Target, an FHA domain-containing protein from Planctomycetia: MNARLVPTDGGPPIDLVKDLSVVGRDADCEVQLDHKSVSKQHCVLVKTEGLILVRDLGSTNGTRVNNTRVRRAALMPNDTLSVANVKFTVKFGEELEREMAAAEAPRKAGGPTPLRRNALPDVYPD

Starting design, a 94-residue minibinder: NSKLYSEKELEEKLDKVLDDFEKLRKSGKYSKKERSEFLLSKLQEIVGDSEDKKIQLFDVLFDNPKIISRFARAMEDSNTQKKFVELVAVYFKQ

The predicted pose of the binder on its target:
Amino acid sequence: MNARLVPTDGGPPIDLVKDLSVVGRDADCEVQLDHKSVSKQHCVLVKTEGLILVRDLGSTNGTRVNNTRVRRAALMPNDTLSVANVKFTVKFGEELEREMAAAEAPRKAGGPTPLRRNALPDVYPD
Amino acid sequence: NSKLYSEKELEEKLDKVLDDFEKLRKSGKYSKKERSEFLLSKLQEIVGDSEDKKIQLFDVLFDNPKIISRFARAMEDSNTQKKFVELVAVYFKQ
């Protein structure tokens, strides 16, 4: 299952490549967030067949889903995940697959492509 | 067999599993899949068929950030990752 964390501040999307991803400030994390408010190992994201699950790892500043602090929760598509003060829109499922299919279609150069990998930008396709 | 472990006992078991995994990795004799399957089989030995043991194991695992980080890095094979996730799903249904 394809899944992405899309920063709400307009930064590049982060692909969740592995089914088990530790999110944290530490350089060895599967998702590294180099922010001082983020714990070294802050939370873990688990991709299942139909859901993404989050578990806080005893973080200092907390993990939130739609502004509610959680110890563990299920994430739905388009939920807001907050890792300390770093916020993401969670993308997976049918909507993401349609967005990725549209981005793979042949098109003229000059479309917005803020990503460094073969990932869909979270802005208007042209 | 239905009796729960103490948190200290589970931490020690998880540390040993990870230490044994590291020995396999350093030997150079085992594939990513074989090493990942070793981890999964050891977790399954600890919990057997007990949902209560699965819940306790994963609660201890997720309460130990360095342990879960070592497991996350160790599980590079996609099939074994999927099987691991199936085990952990019991924990999230609480």

The site spans target strands bearing hydrophobic L20, V22, V44, V46 and L53 and basic R55 and R72. Nearby loops supply L57, R71 and acidic D19, D28, E30 and E49. Binder helices 3, 4 and 5 face this surface. All structures and binding outcomes here come from computation rather than experiment. Each round edits the binder and is compared with the working design, the best so far.

## Round 1

P65L, Q81E and F92W together are predicted to bind far more weakly. Binder P65 originally meets target Q41, Q81 hydrogen-bonds to the target's D19 backbone, and F92 lies against target L53, V54, R55 and R72. The variant has no reliable pose; charge repulsion near D19 or tryptophan's bulk could contribute.

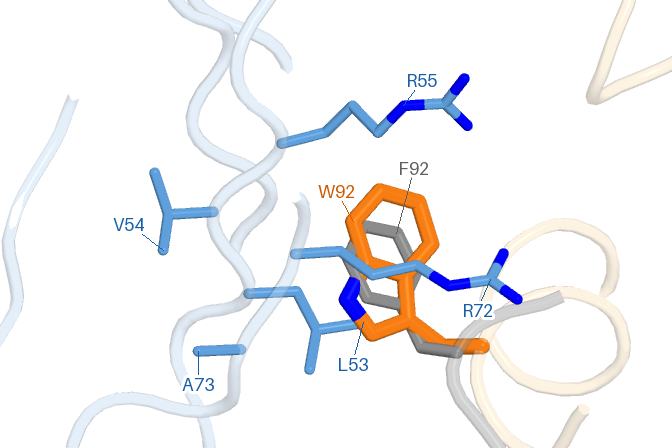
F92W beside target L53, V54, R55 and R72, with the old side chain gray, the new one orange and target residues blue. These views use one predicted model apiece and draw its polar contacts as dashes; the description keeps to bonds found in a majority of the models.

## Round 2

F71R, in helix 4, makes binding much less likely, by the model. The phenylalanine only grazes target L20, and the variant cannot be placed with confidence. Arginine may suit this hydrophobic neighborhood poorly, or disturb the binder's fold.

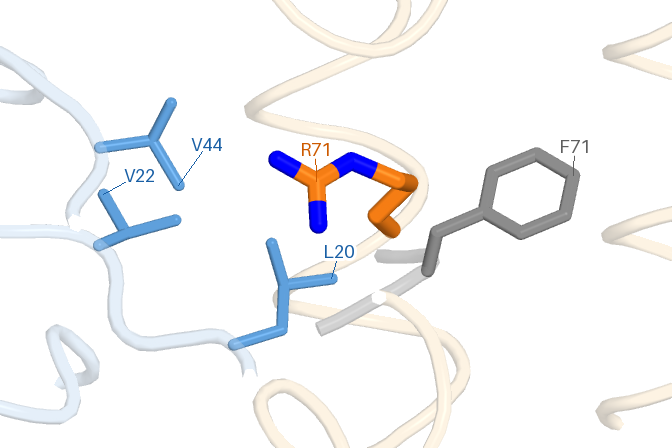
F71R, overlaid on the earlier pose, with target L20, V22 and V44.

## Round 3

With A72L, predicted binding is much weaker. Leucine keeps alanine's contact with target L20 and reaches V22, but the backbone hydrogen bond to target K18 disappears, as do binder Q81's contacts with K18 and D19. The larger side chain probably displaces the binder from this edge.

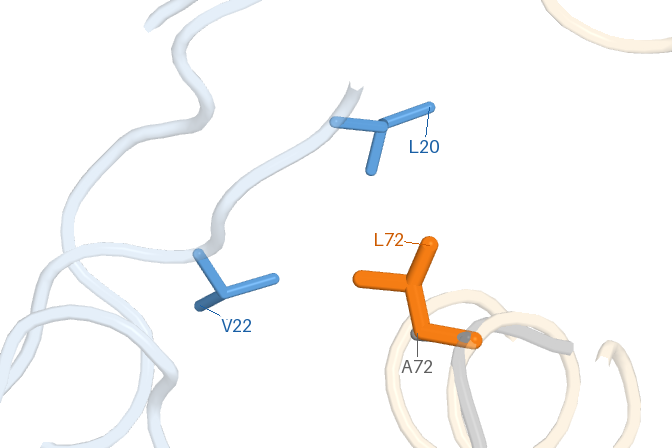
A72L with target L20 and V22, the old binder overlaid on the new pose.

## Round 4

D63Y, in helix 3, is predicted to bind far more weakly. Aspartate pairs with target R55 and R71, whereas tyrosine merely brushes R71, and binder D59 also loses its salt bridge to R55. Gains elsewhere do not compensate, suggesting that these arginines need acidic partners.

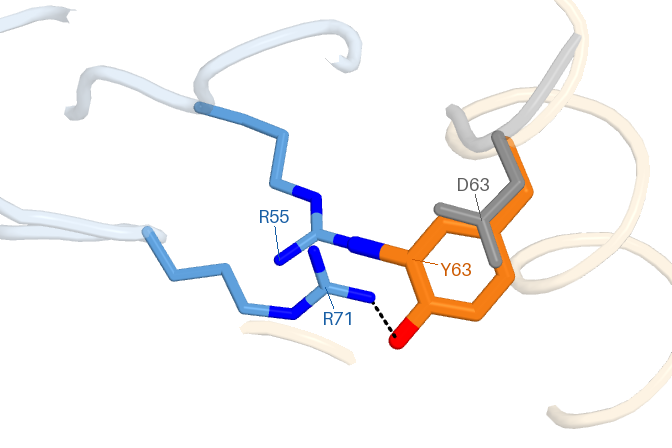
D63Y with target R55 and R71.

## Round 5

F71Y, K82R and F92I give a design less likely to bind, by the model. Binder positions 71 and 82 remain marginal to the interface. I92 touches target V46 and L53 but gives up V54, R55 and R72, while binder D59 loses its salt bridges. The missing ring is a plausible, unisolated cause.

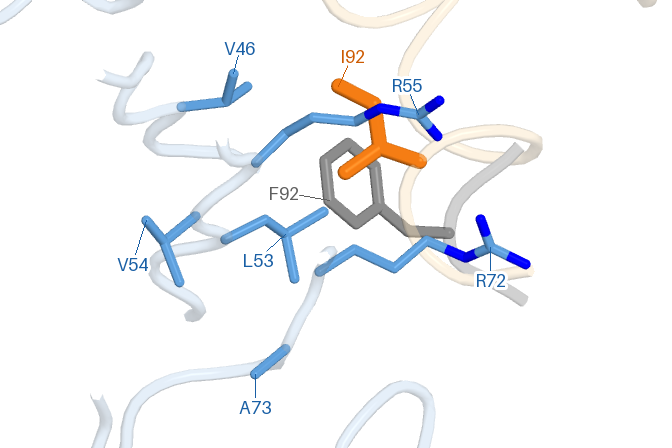
F92I with target V46, L53, V54, R55 and R72.

## Round 6

V85I, in helix 5, greatly weakens predicted binding. Isoleucine retains target V46 and T48 and adds D19, but binder A72 loses target L20 and binder Q81 loses target K18. Even an extra methyl group may be too much for this spot.

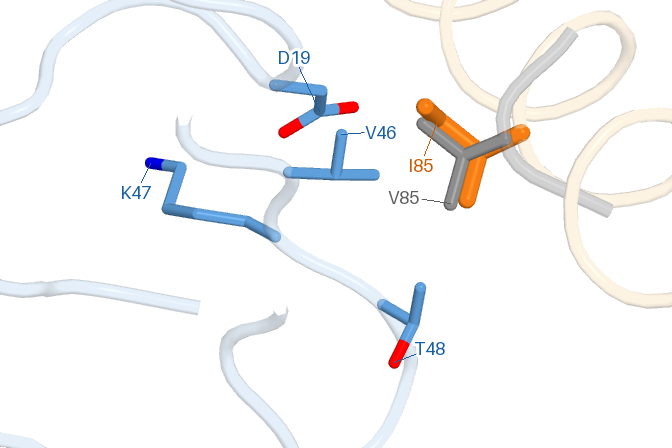
V85I with target D19, V46 and T48.

## Round 7

D59E, A72S and R73K are predicted to bind more tightly, and all enter the working design. E59 preserves the salt bridges to target R55 and R71. S72 keeps the backbone bond to target K18 and trades L20 contact for a hydrogen bond to E30, while K73 turns simple contact with target D28 into a salt bridge. Better pairing with the acidic loop may explain the shared gain.

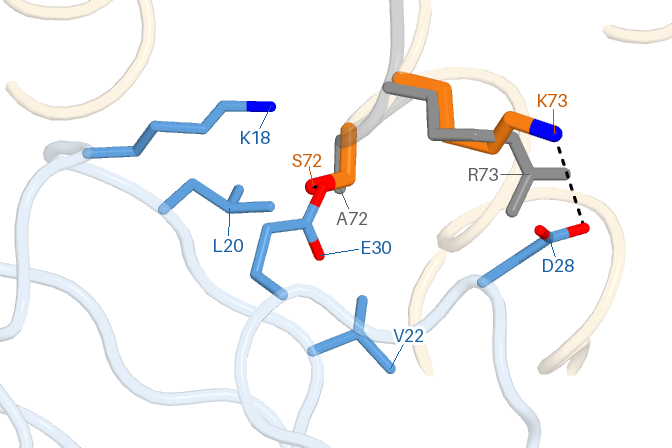
A72S and R73K with target K18, L20, D28 and E30.

## Round 8

S72Y, Q81N and Y91Q leave the design much less likely to bind, by the model. The original residues hydrogen-bond to target K18 and E30, to D19, and to R55 and R72, respectively. No dependable pose emerges; crowding at binder position 72 and shorter reach at the others are possible reasons.

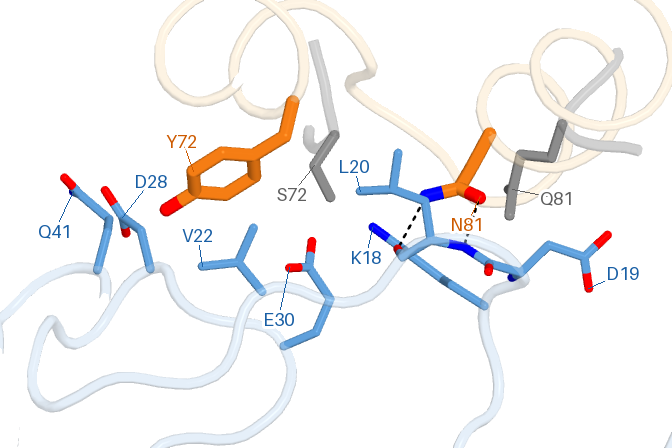
S72Y and Q81N with target K18, D19, L20 and E30.

## Round 9

S69H, in helix 4, tightens predicted binding and is carried forward. Serine only skims target V22 and Q41. Histidine rests against both, reaches D26, D28 and C29, and hydrogen-bonds to Q41 and the D28 backbone. Its polar ring appears to fill unused space, outweighing the loss of binder K73's salt bridge and I68's contact with target L20.

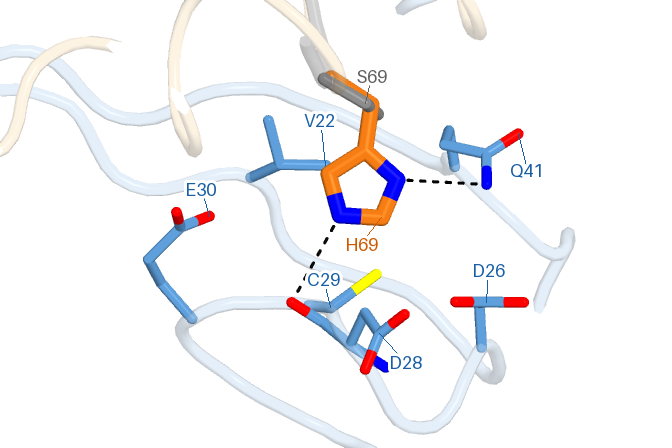
S69H with target V22, D26, D28, C29 and Q41.

## Round 10

For F62V, D63T and P65L, the model predicts far weaker binding. They replace a ring lying on target V44, R55 and L57, an acid paired with R55 and R71, and a proline against Q41 and L57. The resulting pose is too uncertain to assign a cause.

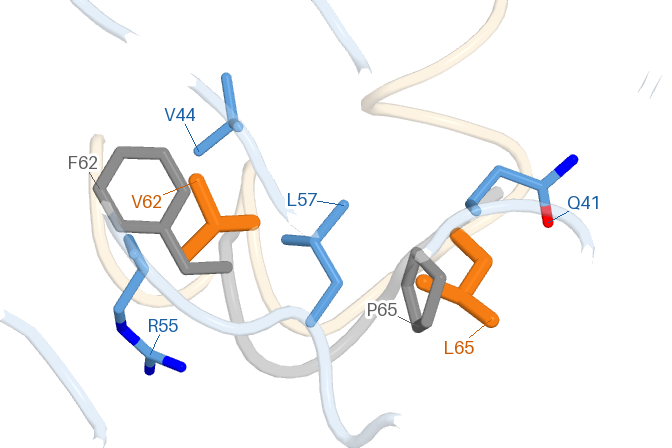
F62V and P65L with target Q41, V44, R55 and L57.

## Round 11

F62L, D63A and F92Y make binding far less likely, by the model. All the replaced residues contact target R55, and the variant finds no trustworthy placement. Removing the acid fits round 4, though either ring change may also matter.

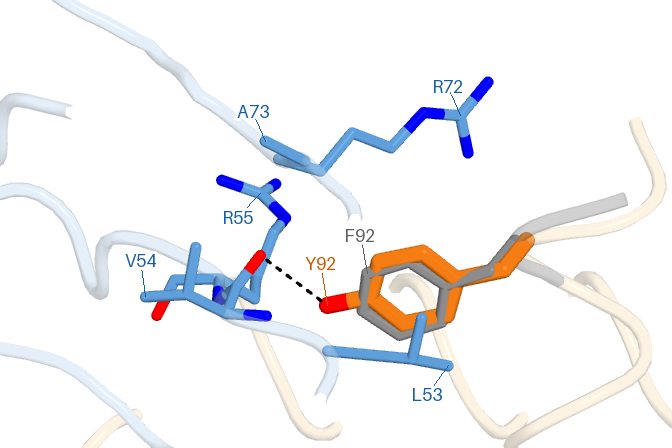
F92Y with target L53, V54, R55 and R72.

## Round 12

The combination F62I, Y91T and F92W is predicted to bind much more weakly. I62 loses target V44, T91 loses tyrosine's hydrogen bonds to target R55 and R72, and W92 shifts from R72 toward V44 and V46. Binder E59 and D63 also lose salt bridges, suggesting that the rings help organize the pairing with target arginines.

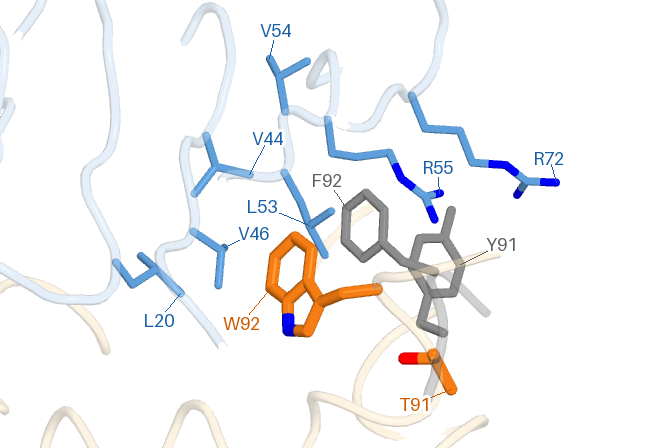
F92W and Y91T with target V44, V46, L53, R55 and R72.

## Round 13

With H69V, S72M and Q81W, the modelled chance of binding falls sharply. V69 only grazes target V22 and Q41, while M72 and W81 lean on target L20. Hydrogen bonds to target K18, D19, D28, E30 and Q41 vanish, and hydrophobic contact seems a poor substitute.

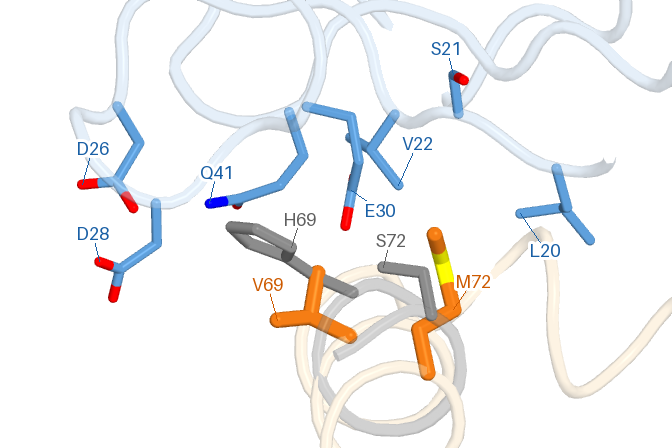
H69V and S72M with target L20, V22, D28, E30 and Q41.

## Round 14

F62N, V88M and F92I are predicted to bind far more weakly. N62 keeps target R55 but loses V44 and L57, M88 loses valine's contact with target V46, and I92 again touches only V46 and L53. Poorer coverage of the strands is a likely explanation.

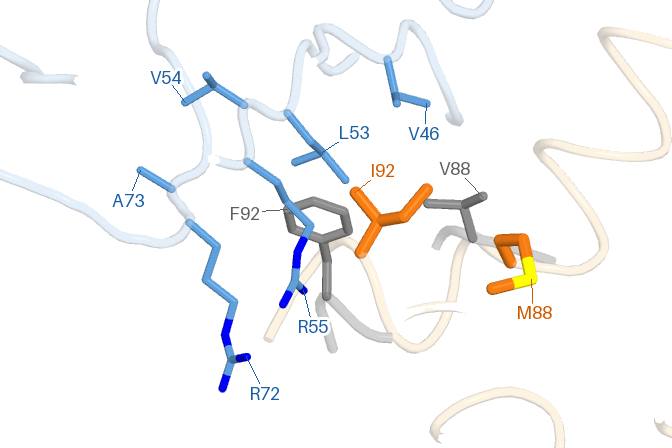
F92I and V88M with target V46, L53, R55 and R72.

## Round 15

Binding is much less likely with K73A, E86L and F92Y, by the model. Binder K73 hydrogen-bonds to the target's D28 backbone, and E86 lightly touches target T48. The variant's pose is unresolved; the lost lysine or a hydroxyl added near target L53 could be responsible.

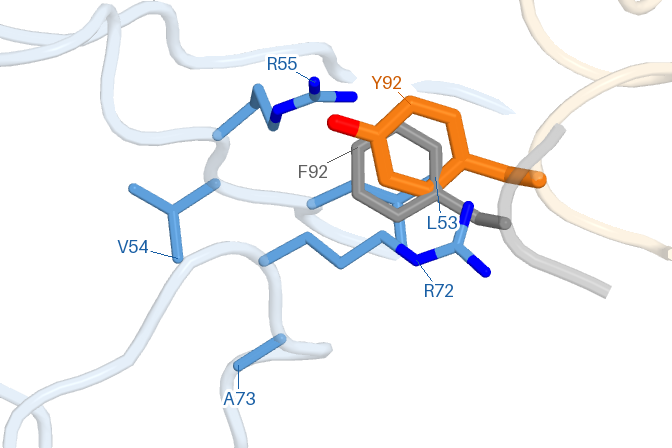
F92Y with target L53, V54, R55 and R72.

## Round 16

E51K leaves predicted binding about the same and is not kept. Neither side chain at this helix 3 position makes lasting target contact, which probably explains why reversing the charge matters so little.

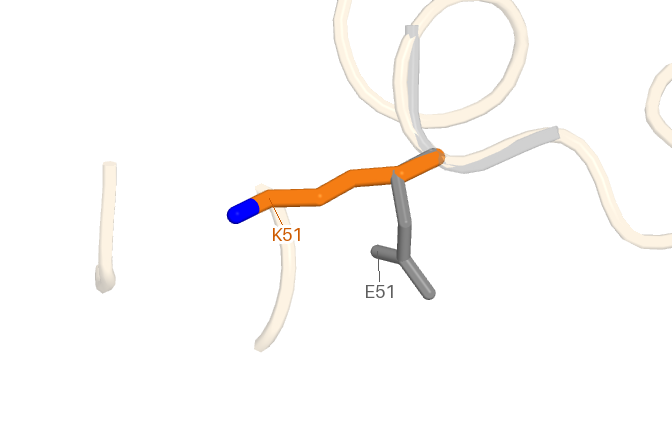
E51K, with no target residue close enough to draw.

## Round 17

K13I, F58I and A89K are predicted to bind more tightly and join the working design. Binder positions 13 and 58 lack steady target contact before and after. Where alanine skims target T48 and E49, K89 rests on T48 and takes over the E49 salt bridge from binder K93. Binder F62 gains a backbone bond to target R55, and binder M75 reaches target L20. The lysine is a plausible contributor, but is not tested alone.

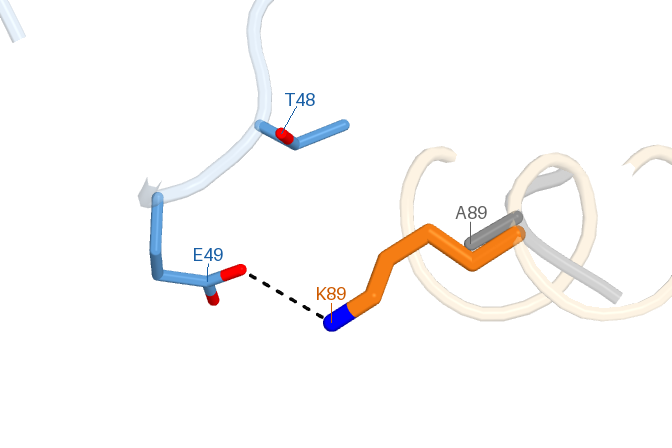
A89K with target T48 and E49.

## Round 18

S72Y, V85L and Y91D greatly reduce the modelled likelihood of binding. No credible pose results. The edits enlarge side chains facing target L20 and V46, echoing rounds 3 and 6, and remove the ring against target R72.

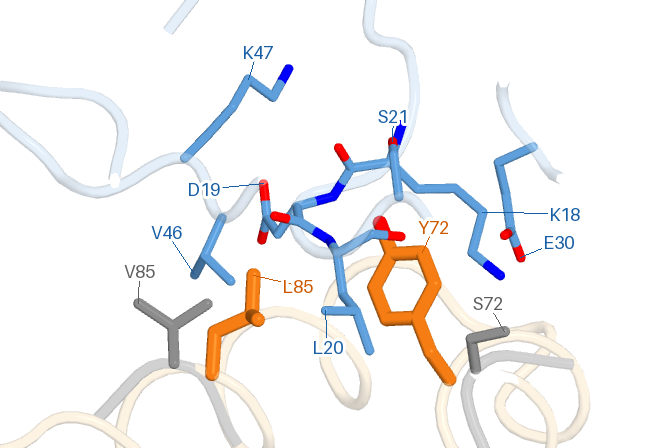
S72Y and V85L, overlaid on the earlier pose, with target K18, L20, E30 and V46.

## Round 19

P65D, I68V and K89G are predicted to bind far more weakly. Binder P65 and I68 both touch target L57, and K89 pairs with target E49. The model cannot settle on a pose; reduced hydrophobic contact, the lost charge pair or glycine's helix-loosening effect may contribute.

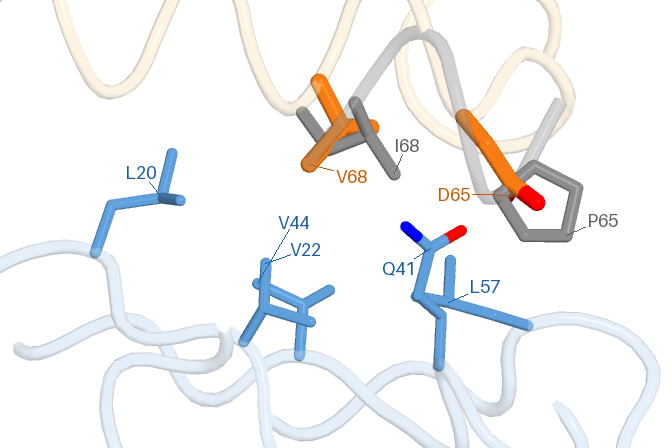
P65D and I68V with target Q41 and L57.

## The final design

The best design, from round 17, is: NSKLYSEKELEEILDKVLDDFEKLRKSGKYSKKERSEFLLSKLQEIVGDSEDKKIQLIEVLFDNPKIIHRFSKAMEDSNTQKKFVELVKVYFKQ

It carries K13I, F58I, D59E, S69H, A72S, R73K and A89K, has a confidently modelled interface, and is predicted to bind far more tightly than the start.

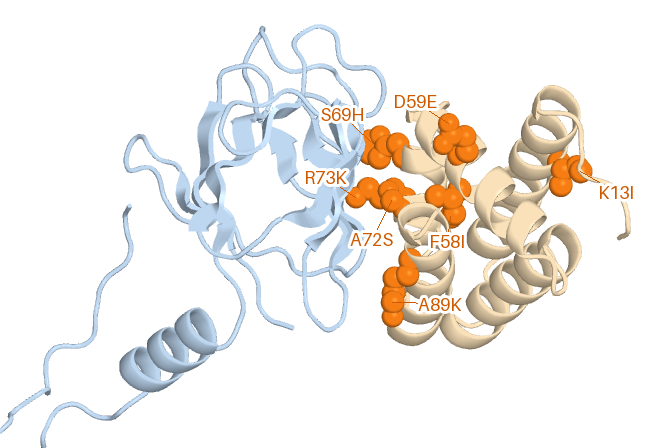
The final complex, with the target pale blue, the binder pale orange and side chains changed from the start as orange spheres.

The predictions favor acids at binder positions 59 and 63, facing target R55 and R71. They favor keeping binder F62, Y91 and F92 around target R55 and the neighboring strands, with P65 and I68 against target L57, although these residues are only tested in combination.

Along the target's acidic loop, the model prefers histidine at binder position 69, small polar serine at 72 and lysine at 73. Binder Q81 supplies a hydrogen bond to the target's D19 backbone, valines at 85 and 88 cover target V46, and lysine at 89 complements target E49.

The predictions argue against added bulk at binder positions 72 and 85, arginine at 71, losing the acid at 63, and trading the hydrogen bonds of helix 4 for hydrophobic contact.